Biochemist: The target is a TetR family transcriptional regulator from an unclassified Novosphingobium.

Target sequence: MATRIKKGNREDAAVRRAQIIDEAIRQIGQIGSRGFTIQGLASKCGISNAGLLHYFGSKDGVLIALVDEIESREEVIVAPLLAATKASSGNGEDAYVAMVRLLRRIIERYREIPELGRFLIVLQTDAMDPAHPAHAWFLARAEETEDLFGQLLAPWAVDAQEAARMCYALIFGLARRWYDKPESFDLGQTLERAVRAIVPFESD

Starting minibinder: SFFDLIRAIFKIAERNEDAKEFFSLFNEMFDDDSGFGHHGSSKDFEELEEELEELAKKIMKELDEDDREVFEKLLDLVEKFRRR

Predicted structure:
């Protein structure tokens, strides 16, 4: 016991911090950021409250660390897929199909990591409260996501910003419904149908 | 940030034809119809991987310093993505 701890003391601290973050993701997905407590998190991780506060300072410190972790994980999950979309330049039918497939593949990728997806739905909803420590982060994330969608949809959308707003809202609403009753419908297929309805292909 | 990274990646893809080809080949690895989406040790998959490596080397020579740093990060993310 002591030898393992001593051998990887600095590595164990980083691993311990990551384990606490993973558990917080799970708890927030289940009971929300308001139901989540330092005591409950520390107990589940098998450490003292003081030990947990050493890593994060406060409950708000945990929530701030979680948004940093989301960004890191989203780089791995989504950036390669978005890069692949730019390979299909222009506004032809092949580019349209690639764009629709991209949006579908992104939501299906998040579905493959259900604890993260559920967590994002719940935390984003909680963060509507302006006093929530993640409020500004999620507000900026929503605006940036809509801007990105607007760029992707612009070749085919009559009003790219309106289409982006609709798609973003549909992704959130469809995902939330899917997490209420997993496998009750094909999330990717339903998203694809919705995008095609909002932004139908034109030969122009 | 994540969105800054995405904007930089899009800029590279708009300005470099070899990068566009790289992303197209990468996208083929995960096309549902291709069969490359899961590891099967096929010769076609190995040939695609070699082609991607050759393109990456060529792209690295073509990019300026800032774009090269972004592309290197993307290559690392692609590797992490593939391990899952």
């Amino acid at each position: 016991m002591a030898t393992r701890i001593k051998k990887g003391n600095r590595e164990d601290a980083a691993v311990r911090r990551a384990q606490i973050i993973d558990e917080a993701i799970r708890q927030i997905g289940q009971i929300g950021s308001r139901g989540f407590t330092i005591q409950g998190l520390a107990s589940k991780c098998g450490i003292s409250n003081a030990g947990l506060l050493h890593y994060f300072g406060s409950k708000d410190g945990v929530l701030i660390a979680l948004v940093d972790e989301i960004e890191s994980r989203e780089e791995v999950i989504v950036a390669p897929l978005l890069a692949a979309t730019k390979a299909s330049s222009g506004n032809g039918e092949d580019a349209y199909v690639a764009m629709v497939r991209l949006l579908r593949r992104i939501i299906e990728r998040y579905r493959e990591i259900p604890e993260l997806g559920r967590f994002l739905i719940v935390l984003q909803t909680d963060a509507m409260d302006p006093a929530h420590p993640a409020h500004a982060w999620f507000l900026a994330r929503a605006e940036e996501t809509e801007d990105l969608f607007g760029q992707l949809l612009a070749p085919w959308a009559v009003d790219a910003q309106e289409a982006a707003r609709m798609c973003y809202a549909l992704i959130f609403g469809l995902a939330r419904r899917w997490y209420d009753k997993p496998e009750s419908f094909d999330l990717g297929q339903t998203l694809e149908r919705a995008v095609r309805a909002i932004v139908p292909f034109e030969s122009d | 940030s994540f969105f800054d990274l995405i904007r930089a990646i899009f800029k590279i893809a708009e300005r470099n034809e070899d990068a566009k080809e790289f992303f197209s080949l990468f996208n083929e690895m995960f096309d549902d119809d291709s069969g490359f989406g899961h590891h099967g040790s096929s010769k076609d998959f190995e040939e695609l991987e070699e082609e991607l490596e050759e393109l990456a080397k060529k792209i690295m020579k073509e990019l300026d310093e800032d774009d090269r740093e972004v592309f290197e990060k993307l290559l690392d993310l692609v590797e992490k993505f593939r391990r899952r």

Structural biologist: Every structure and binding outcome here is a computational prediction, not a measurement.

Biochemist: The binder's Leu77, in helix 4, rests against the target's Glu75 and Val76. How does Leu77Met affect the favourability of binding?

Structural biologist: It is predicted to go down, so Leu77 stays. No reliable bound arrangement emerges, but flexible methionine may fill this spot less snugly than branched leucine.

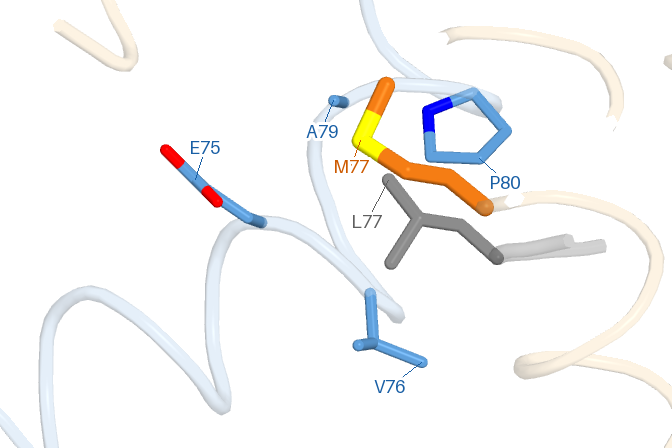
Leu77Met near Glu75 and Val76, with the old side chain gray, the new one orange and target residues blue. Here and below, any dashes link polar atoms that lie close in one sampled model; only those that persist from model to model count as bonds in the text.

Biochemist: Asn27, in binder helix 2, touches the target's Ala84 and hydrogen-bonds to its Arg105. Which way does affinity move with Asn27Asp?

Structural biologist: Upward, in the prediction, making this the best design so far. Asp27 forms a salt bridge with Arg105, though binder Phe10 loses touch with target Leu152. Adding a complementary charge without changing size probably explains the gain.

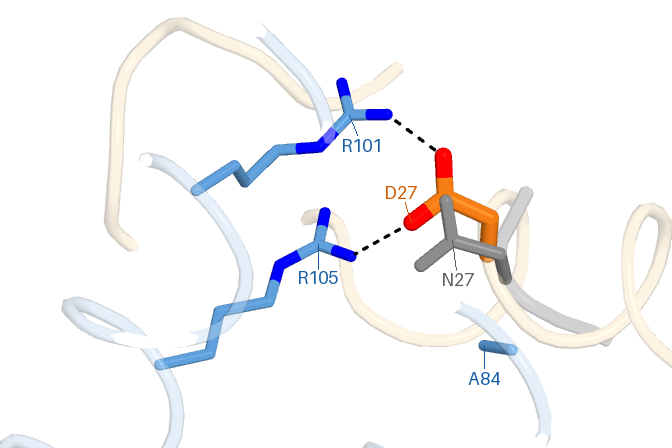
Asn27Asp with the target's Ala84, Arg101 and Arg105.

Biochemist: Ile6, in binder helix 1, meets the target's Ala79 and Leu82. Does Ile6Val give the target a stronger partner?

Structural biologist: No, a roughly equivalent one is predicted, and Ile6 stays. Valine keeps Leu82 but loses Ala79, suggesting that this contact is dispensable.

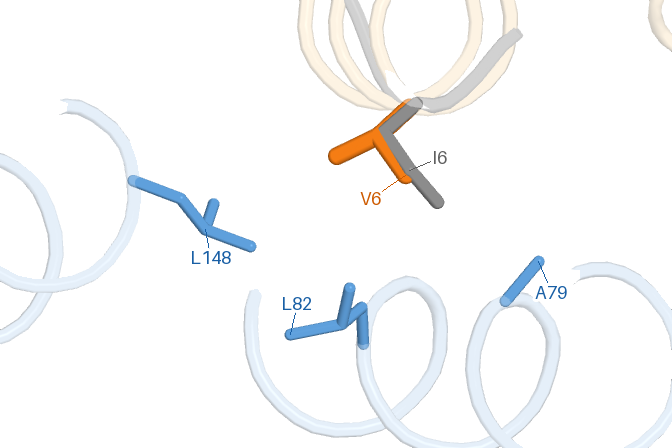
Ile6Val with the target's Ala79, Leu82 and Leu148.

Biochemist: Next door, Leu5 lies against the target's Glu75. What does Leu5Ile do to the favourability of binding?

Structural biologist: The computed favourability falls, so we keep leucine. The mutant's placement is uncertain, but branching nearer the backbone may suit the helix or the fit against Glu75 less well.

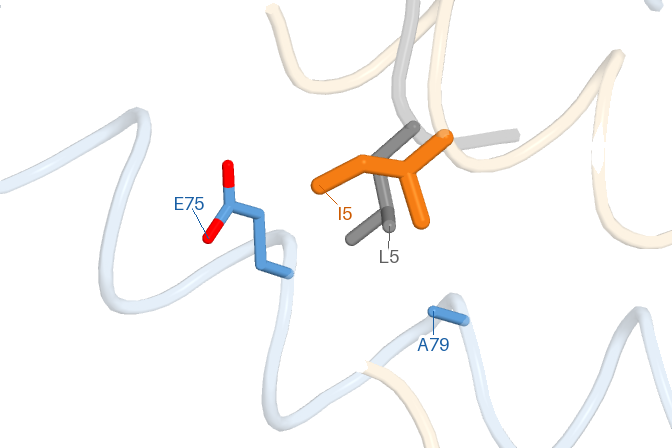
Leu5Ile beside the target's Glu75 and Ala79.

Biochemist: Phe2, in binder helix 1, covers the target's Glu74, Glu75 and Val78, while Asp31, in helix 2, grazes target Arg105. Where does affinity go with Phe2Ala/Asp31Asn?

Structural biologist: Sharply downward, by prediction, and neither is kept. There is no trustworthy complex to inspect. Losing the ring's surface could hurt, as could losing a negative charge near arginine, and this mutant cannot separate them.

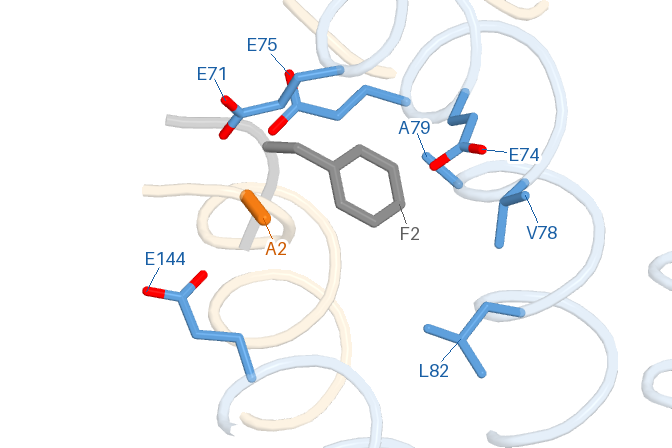
Phe2Ala with the target's Glu74, Glu75 and Val78.

Biochemist: Ile9, in binder helix 1, contacts the target's Ala83. Is Ile9Arg a stronger partner than the best design so far?

Structural biologist: No, it is predicted to be far weaker, and is dropped. It has no convincing docked position. Alanine offers nothing to offset arginine's charge, so this site probably needs a nonpolar residue.

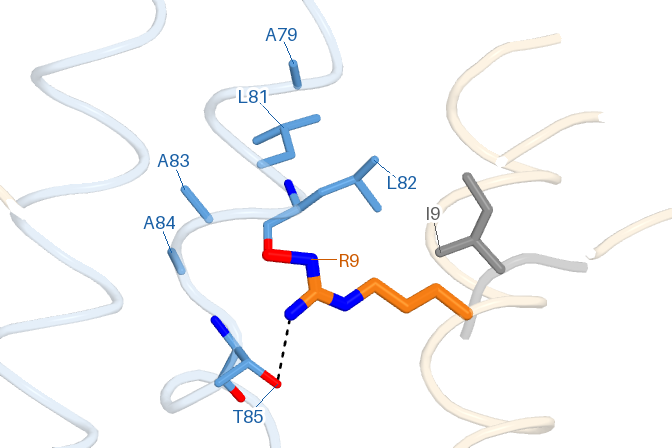
Ile9Arg with the target's Leu82, Ala83 and Ala84.

Biochemist: Back to the binder's Ile6, against target Ala79 and Leu82. How does favourability respond to Ile6Leu?

Structural biologist: It drops in the model, so isoleucine remains. Leucine reaches the same residues, so the contacts don't explain it. Since valine is tolerated, the site may prefer the branching next to the backbone that valine and isoleucine share.

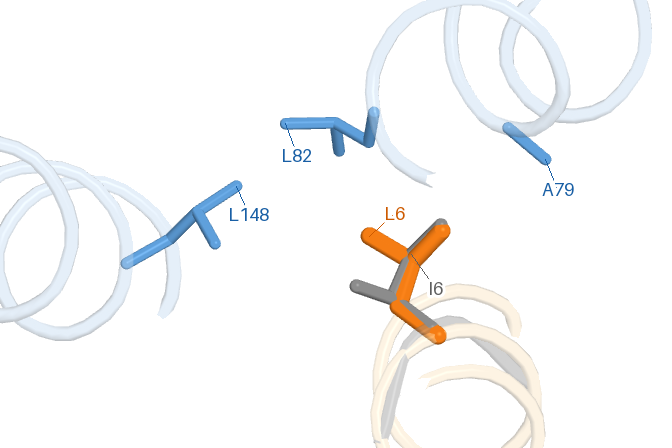
Ile6Leu facing the target's Ala79, Leu82 and Leu148.

Biochemist: Phe3, in binder helix 1, lies across the target's Arg141, Glu144 and Thr145. Which direction does affinity take with Phe3Asn?

Structural biologist: Predicted affinity falls steeply, and Phe3 stays. The binding mode is unresolved. These target residues are polar, but their side chains include carbon surfaces that a ring probably covers much better than a small amide.

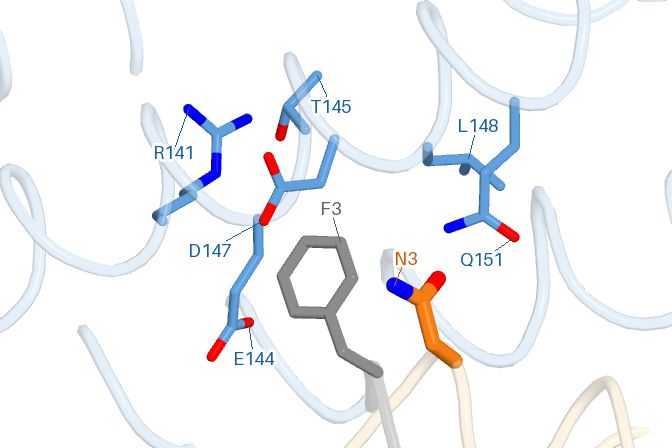
Phe3Asn with the target's Arg141, Glu144 and Thr145.

Biochemist: Returning to the binder's Leu77, against target Glu75 and Val76, does Leu77Glu make a stronger partner?

Structural biologist: No, a much weaker one is expected, so it is discarded. No dependable complex is found. A carboxylate would plausibly repel Glu75 and sit poorly against Val76, adding a charge penalty to the loss of leucine's shape.

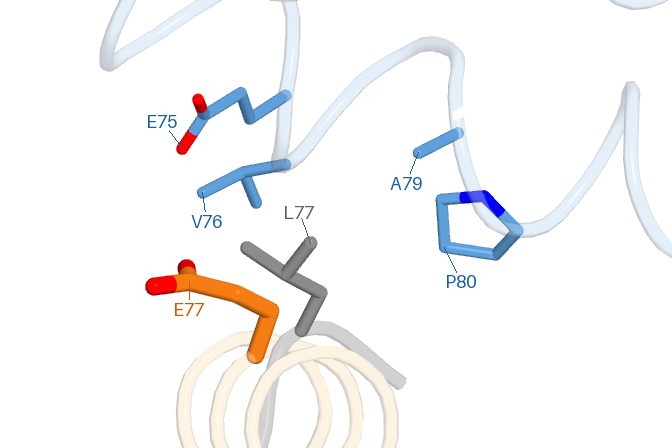
Leu77Glu laid onto the earlier design's pose, near the target's Glu75 and Val76.

Biochemist: Phe23, in binder helix 2, touches the target's Ala83. How is favourability affected by Phe23Val?

Structural biologist: It is computed to fall a long way, so phenylalanine stays. The geometry is uncertain, but valine may be too short to reach the target or to support the binder's own core.

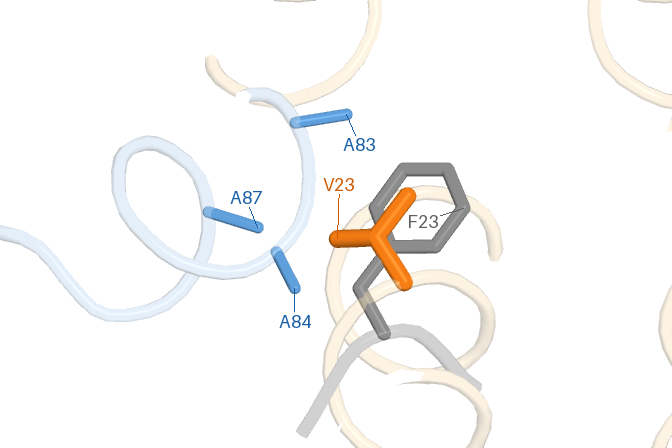
Phe23Val with the target's Ala83, Ala84 and Ala87.

Biochemist: Take the binder's Phe2 again, over target Glu74, Glu75 and Val78. Which way does Phe2Thr move affinity?

Structural biologist: Far downward in the prediction, and it is not adopted. The model cannot place it with confidence. Short, polar threonine probably leaves that stretch of target helix uncovered.

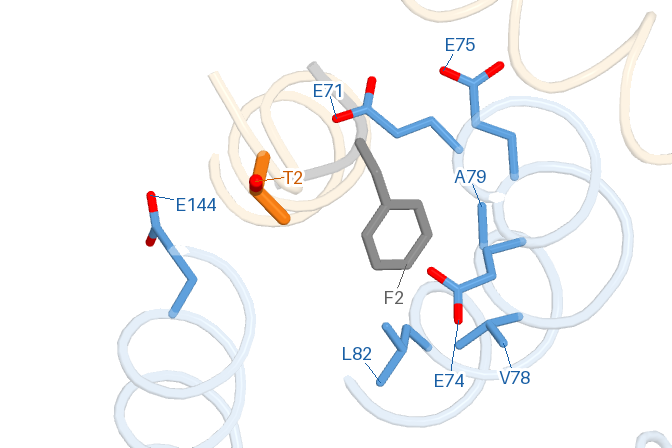
Phe2Thr superimposed on the earlier design's pose, with the target's Glu74, Glu75 and Val78.

Biochemist: Glu14, in binder helix 1, only brushes the target's Lys86, and Phe23 meets target Ala83. Does Glu14Met/Phe23Met yield a stronger partner?

Structural biologist: No, the predicted partner is far weaker, and both mutations are dropped. No bound structure is credible. Losing the ring would fit the valine result, but removing a negative charge near Lys86 could also contribute.

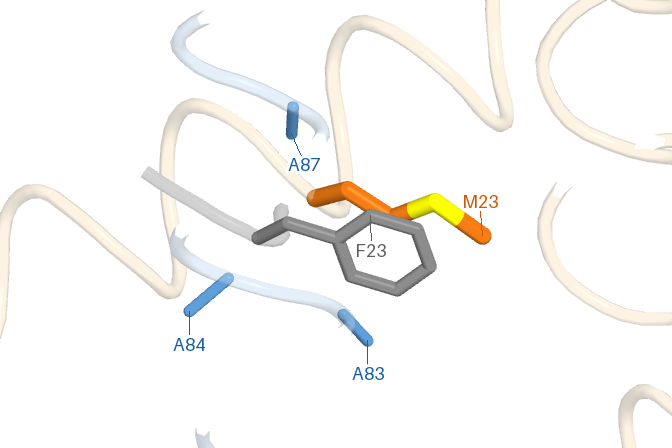
Phe23Met beside the target's Ala83, Ala84 and Ala87.

Biochemist: What happens to favourability with Phe2Leu/Leu77Met, replacing the ring over target Glu74, Glu75 and Val78 and the leucine against Glu75 and Val76?

Structural biologist: It is predicted to decline, so neither is kept. Leu2 holds the glutamates but misses Val78, while Met77 retains leucine's partners. Elsewhere, contacts shift: binder Ile6 trades target Ala79 for Leu148, and binder Phe81 leaves target Pro80. Leu77Met is unfavourable alone, so Leu2 need not be responsible.

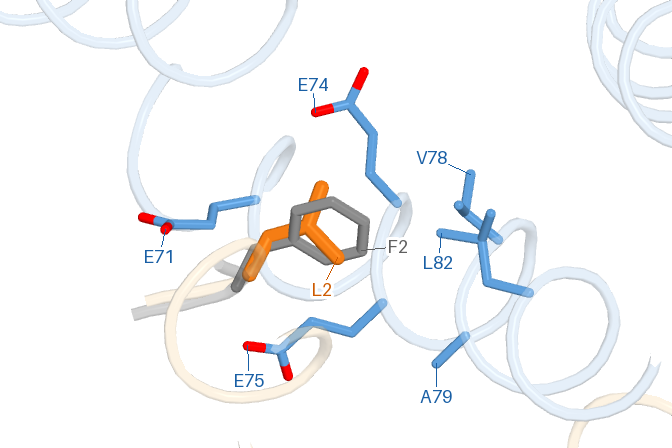
Phe2Leu with the target's Glu74, Glu75 and Val78.

Biochemist: And with Phe2Met, at that same site over target Glu74, Glu75 and Val78, where does affinity go?

Structural biologist: Upward, as modelled, and this becomes the best design so far. Met2 keeps those contacts and adds target Glu71, including a backbone hydrogen bond. Among other shifts, binder Ile6 swaps target Ala79 for Leu148, and binder Lys20 reaches target Ala87. A long, flexible nonpolar chain seems to follow this helix better than a ring, with reach that shorter residues lack.

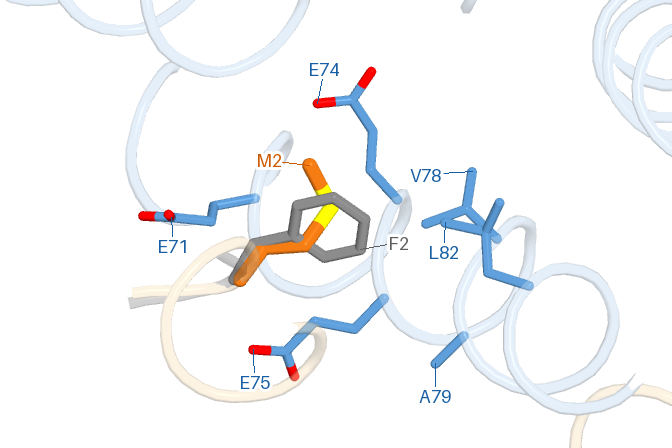
Phe2Met with the target's Glu71, Glu74, Glu75 and Val78.

Biochemist: Ala13, in binder helix 1, just skims the target's Lys86, and Leu52, in helix 3, has no lasting target contact. Does Ala13Ile/Leu52Met provide a stronger partner?

Structural biologist: Yes, a far stronger one is predicted, and both carry forward in the best design so far. Ile13 nestles against target Ala83, Lys86 and Ala87, and binder Phe23 and Phe26 pick up target Ala84. Met52 stays off the interface. Filling space at position 13 is a plausible explanation, but neither mutation appears alone, so the credit belongs to the pair.

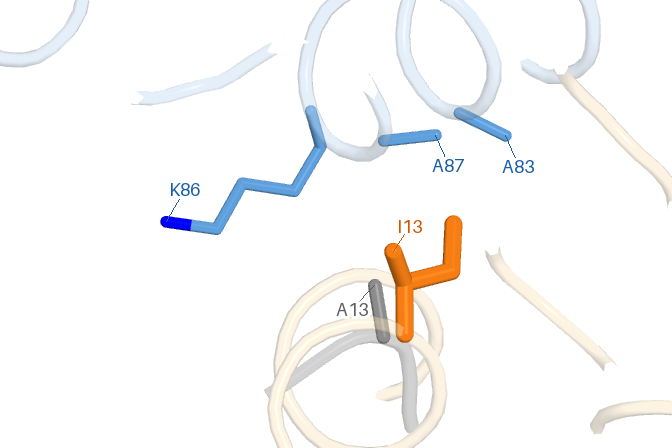
Ala13Ile with the target's Ala83, Lys86 and Ala87.

Biochemist: The binder's C-terminal Arg84 makes a salt bridge with target Glu112 but sits near the like charge of target Arg109. How does Arg84Leu affect favourability?

Structural biologist: The prediction is essentially unchanged, so arginine stays. Leucine leans on target Val76 and Arg109. New nonpolar contact and relief of repulsion may roughly offset the lost salt bridge.

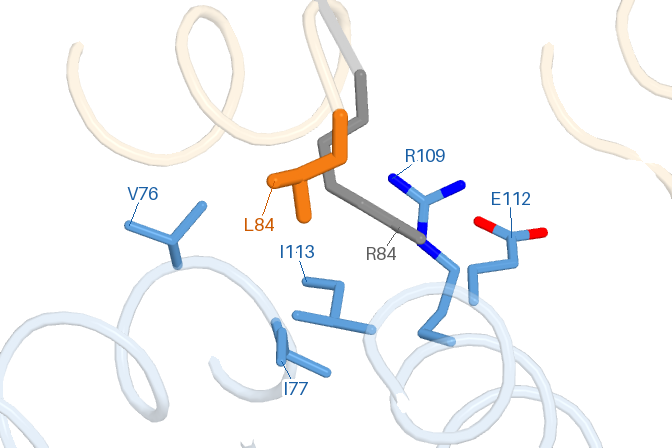
Arg84Leu with the target's Val76, Arg109 and Glu112.

Biochemist: Lys20, in binder helix 2, rests on the target's Ala87. In which direction does Lys20Phe shift affinity?

Structural biologist: Downward, computationally, so lysine remains. The ring still touches Ala87, but binder Ile13 no longer does. The extra bulk may displace a useful neighbour.

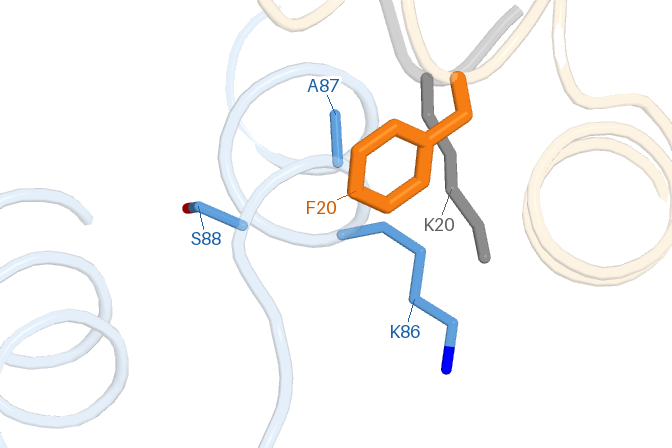
Lys20Phe with the target's Lys86, Ala87 and Ser88.

Biochemist: The binder's Phe10, in helix 1, contacts target Leu82, Lys86 and Leu148, and its Phe26, in helix 2, contacts target Pro80 and Ala84. Is Phe10Trp/Phe26Tyr a stronger partner?

Structural biologist: No, it is predicted to be much weaker, and neither is retained. Trp10 hydrogen-bonds to the backbone of target Leu82 and spreads to Ala83, Gln151 and Leu152. Tyr26 trades target Ala84 for Leu81 and hydrogen-bonds to Arg109. Meanwhile, binder Met2 loses target Glu71, and binder Leu5 loses target Glu75. The larger rings may unseat the start of helix 1 despite their new bonds, though neither can be singled out.

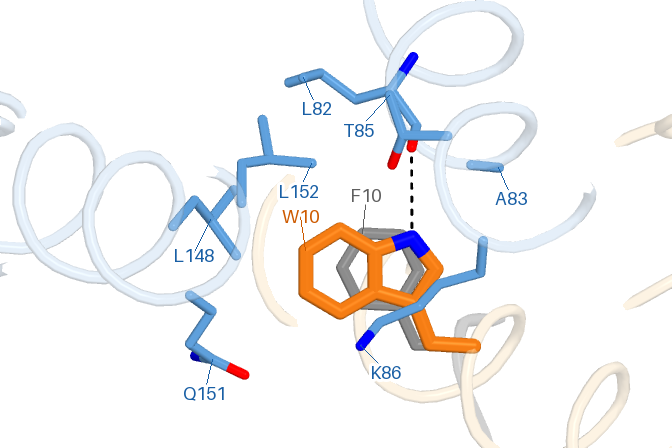
Phe10Trp with the target's Leu82, Lys86, Leu148, Gln151 and Leu152.

Biochemist: Which design is best overall?

Structural biologist: The one carrying Phe2Met/Ala13Ile/Asn27Asp/Leu52Met. It has a confidently modelled interface and is predicted to bind far better than the starting design.

Final sequence: SMFDLIRAIFKIIERNEDAKEFFSLFDEMFDDDSGFGHHGSSKDFEELEEEMEELAKKIMKELDEDDREVFEKLLDLVEKFRRR

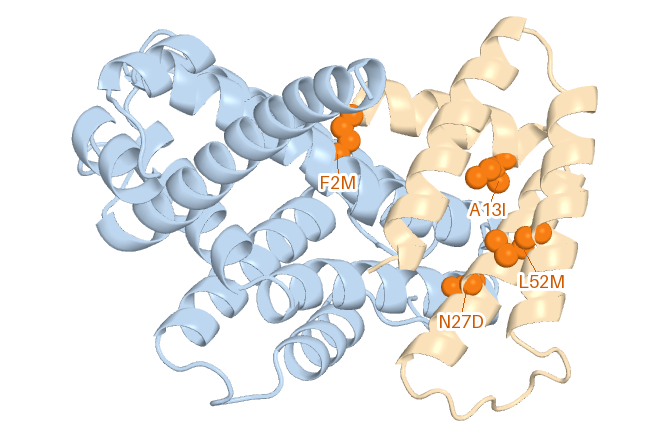
The final complex, with the target pale blue, the binder pale orange and side chains that differ from the start as orange spheres.

Biochemist: So what does this target want from a binder?

Structural biologist: The predictions favor well-fitted nonpolar side chains along the target's helical stretch from Glu71 to Ala87. On binder helix 1, that means long, flexible methionine at position 2, leucine at 5, isoleucine or valine at 6, and isoleucine at 9 and at 13, the latter seen only alongside Met52. Phe3 and Phe10 extend the interface to the target's Arg141 to Leu148 region. From the other helices, Phe23 and Leu77 appear important, while Phe26 and Phe81 cover target Pro80.

Complementary charges surround this patch. Aspartate at binder position 27 is favored opposite target Arg105, and the final model also pairs the binder's Arg7, Glu14, Asp31 and Lys73 with the target's Glu144, Lys86, Arg101 and Glu75, respectively. Binder position 84 accepts arginine or leucine.

The predictions argue against small residues at binder positions 2, 3 and 23, arginine at 9, glutamate or methionine at 77, and swapping leucine and isoleucine at 5 or 6. They also disfavor added bulk at 20, or at 10 and 26 together, where it seems to cost neighbouring residues their contacts.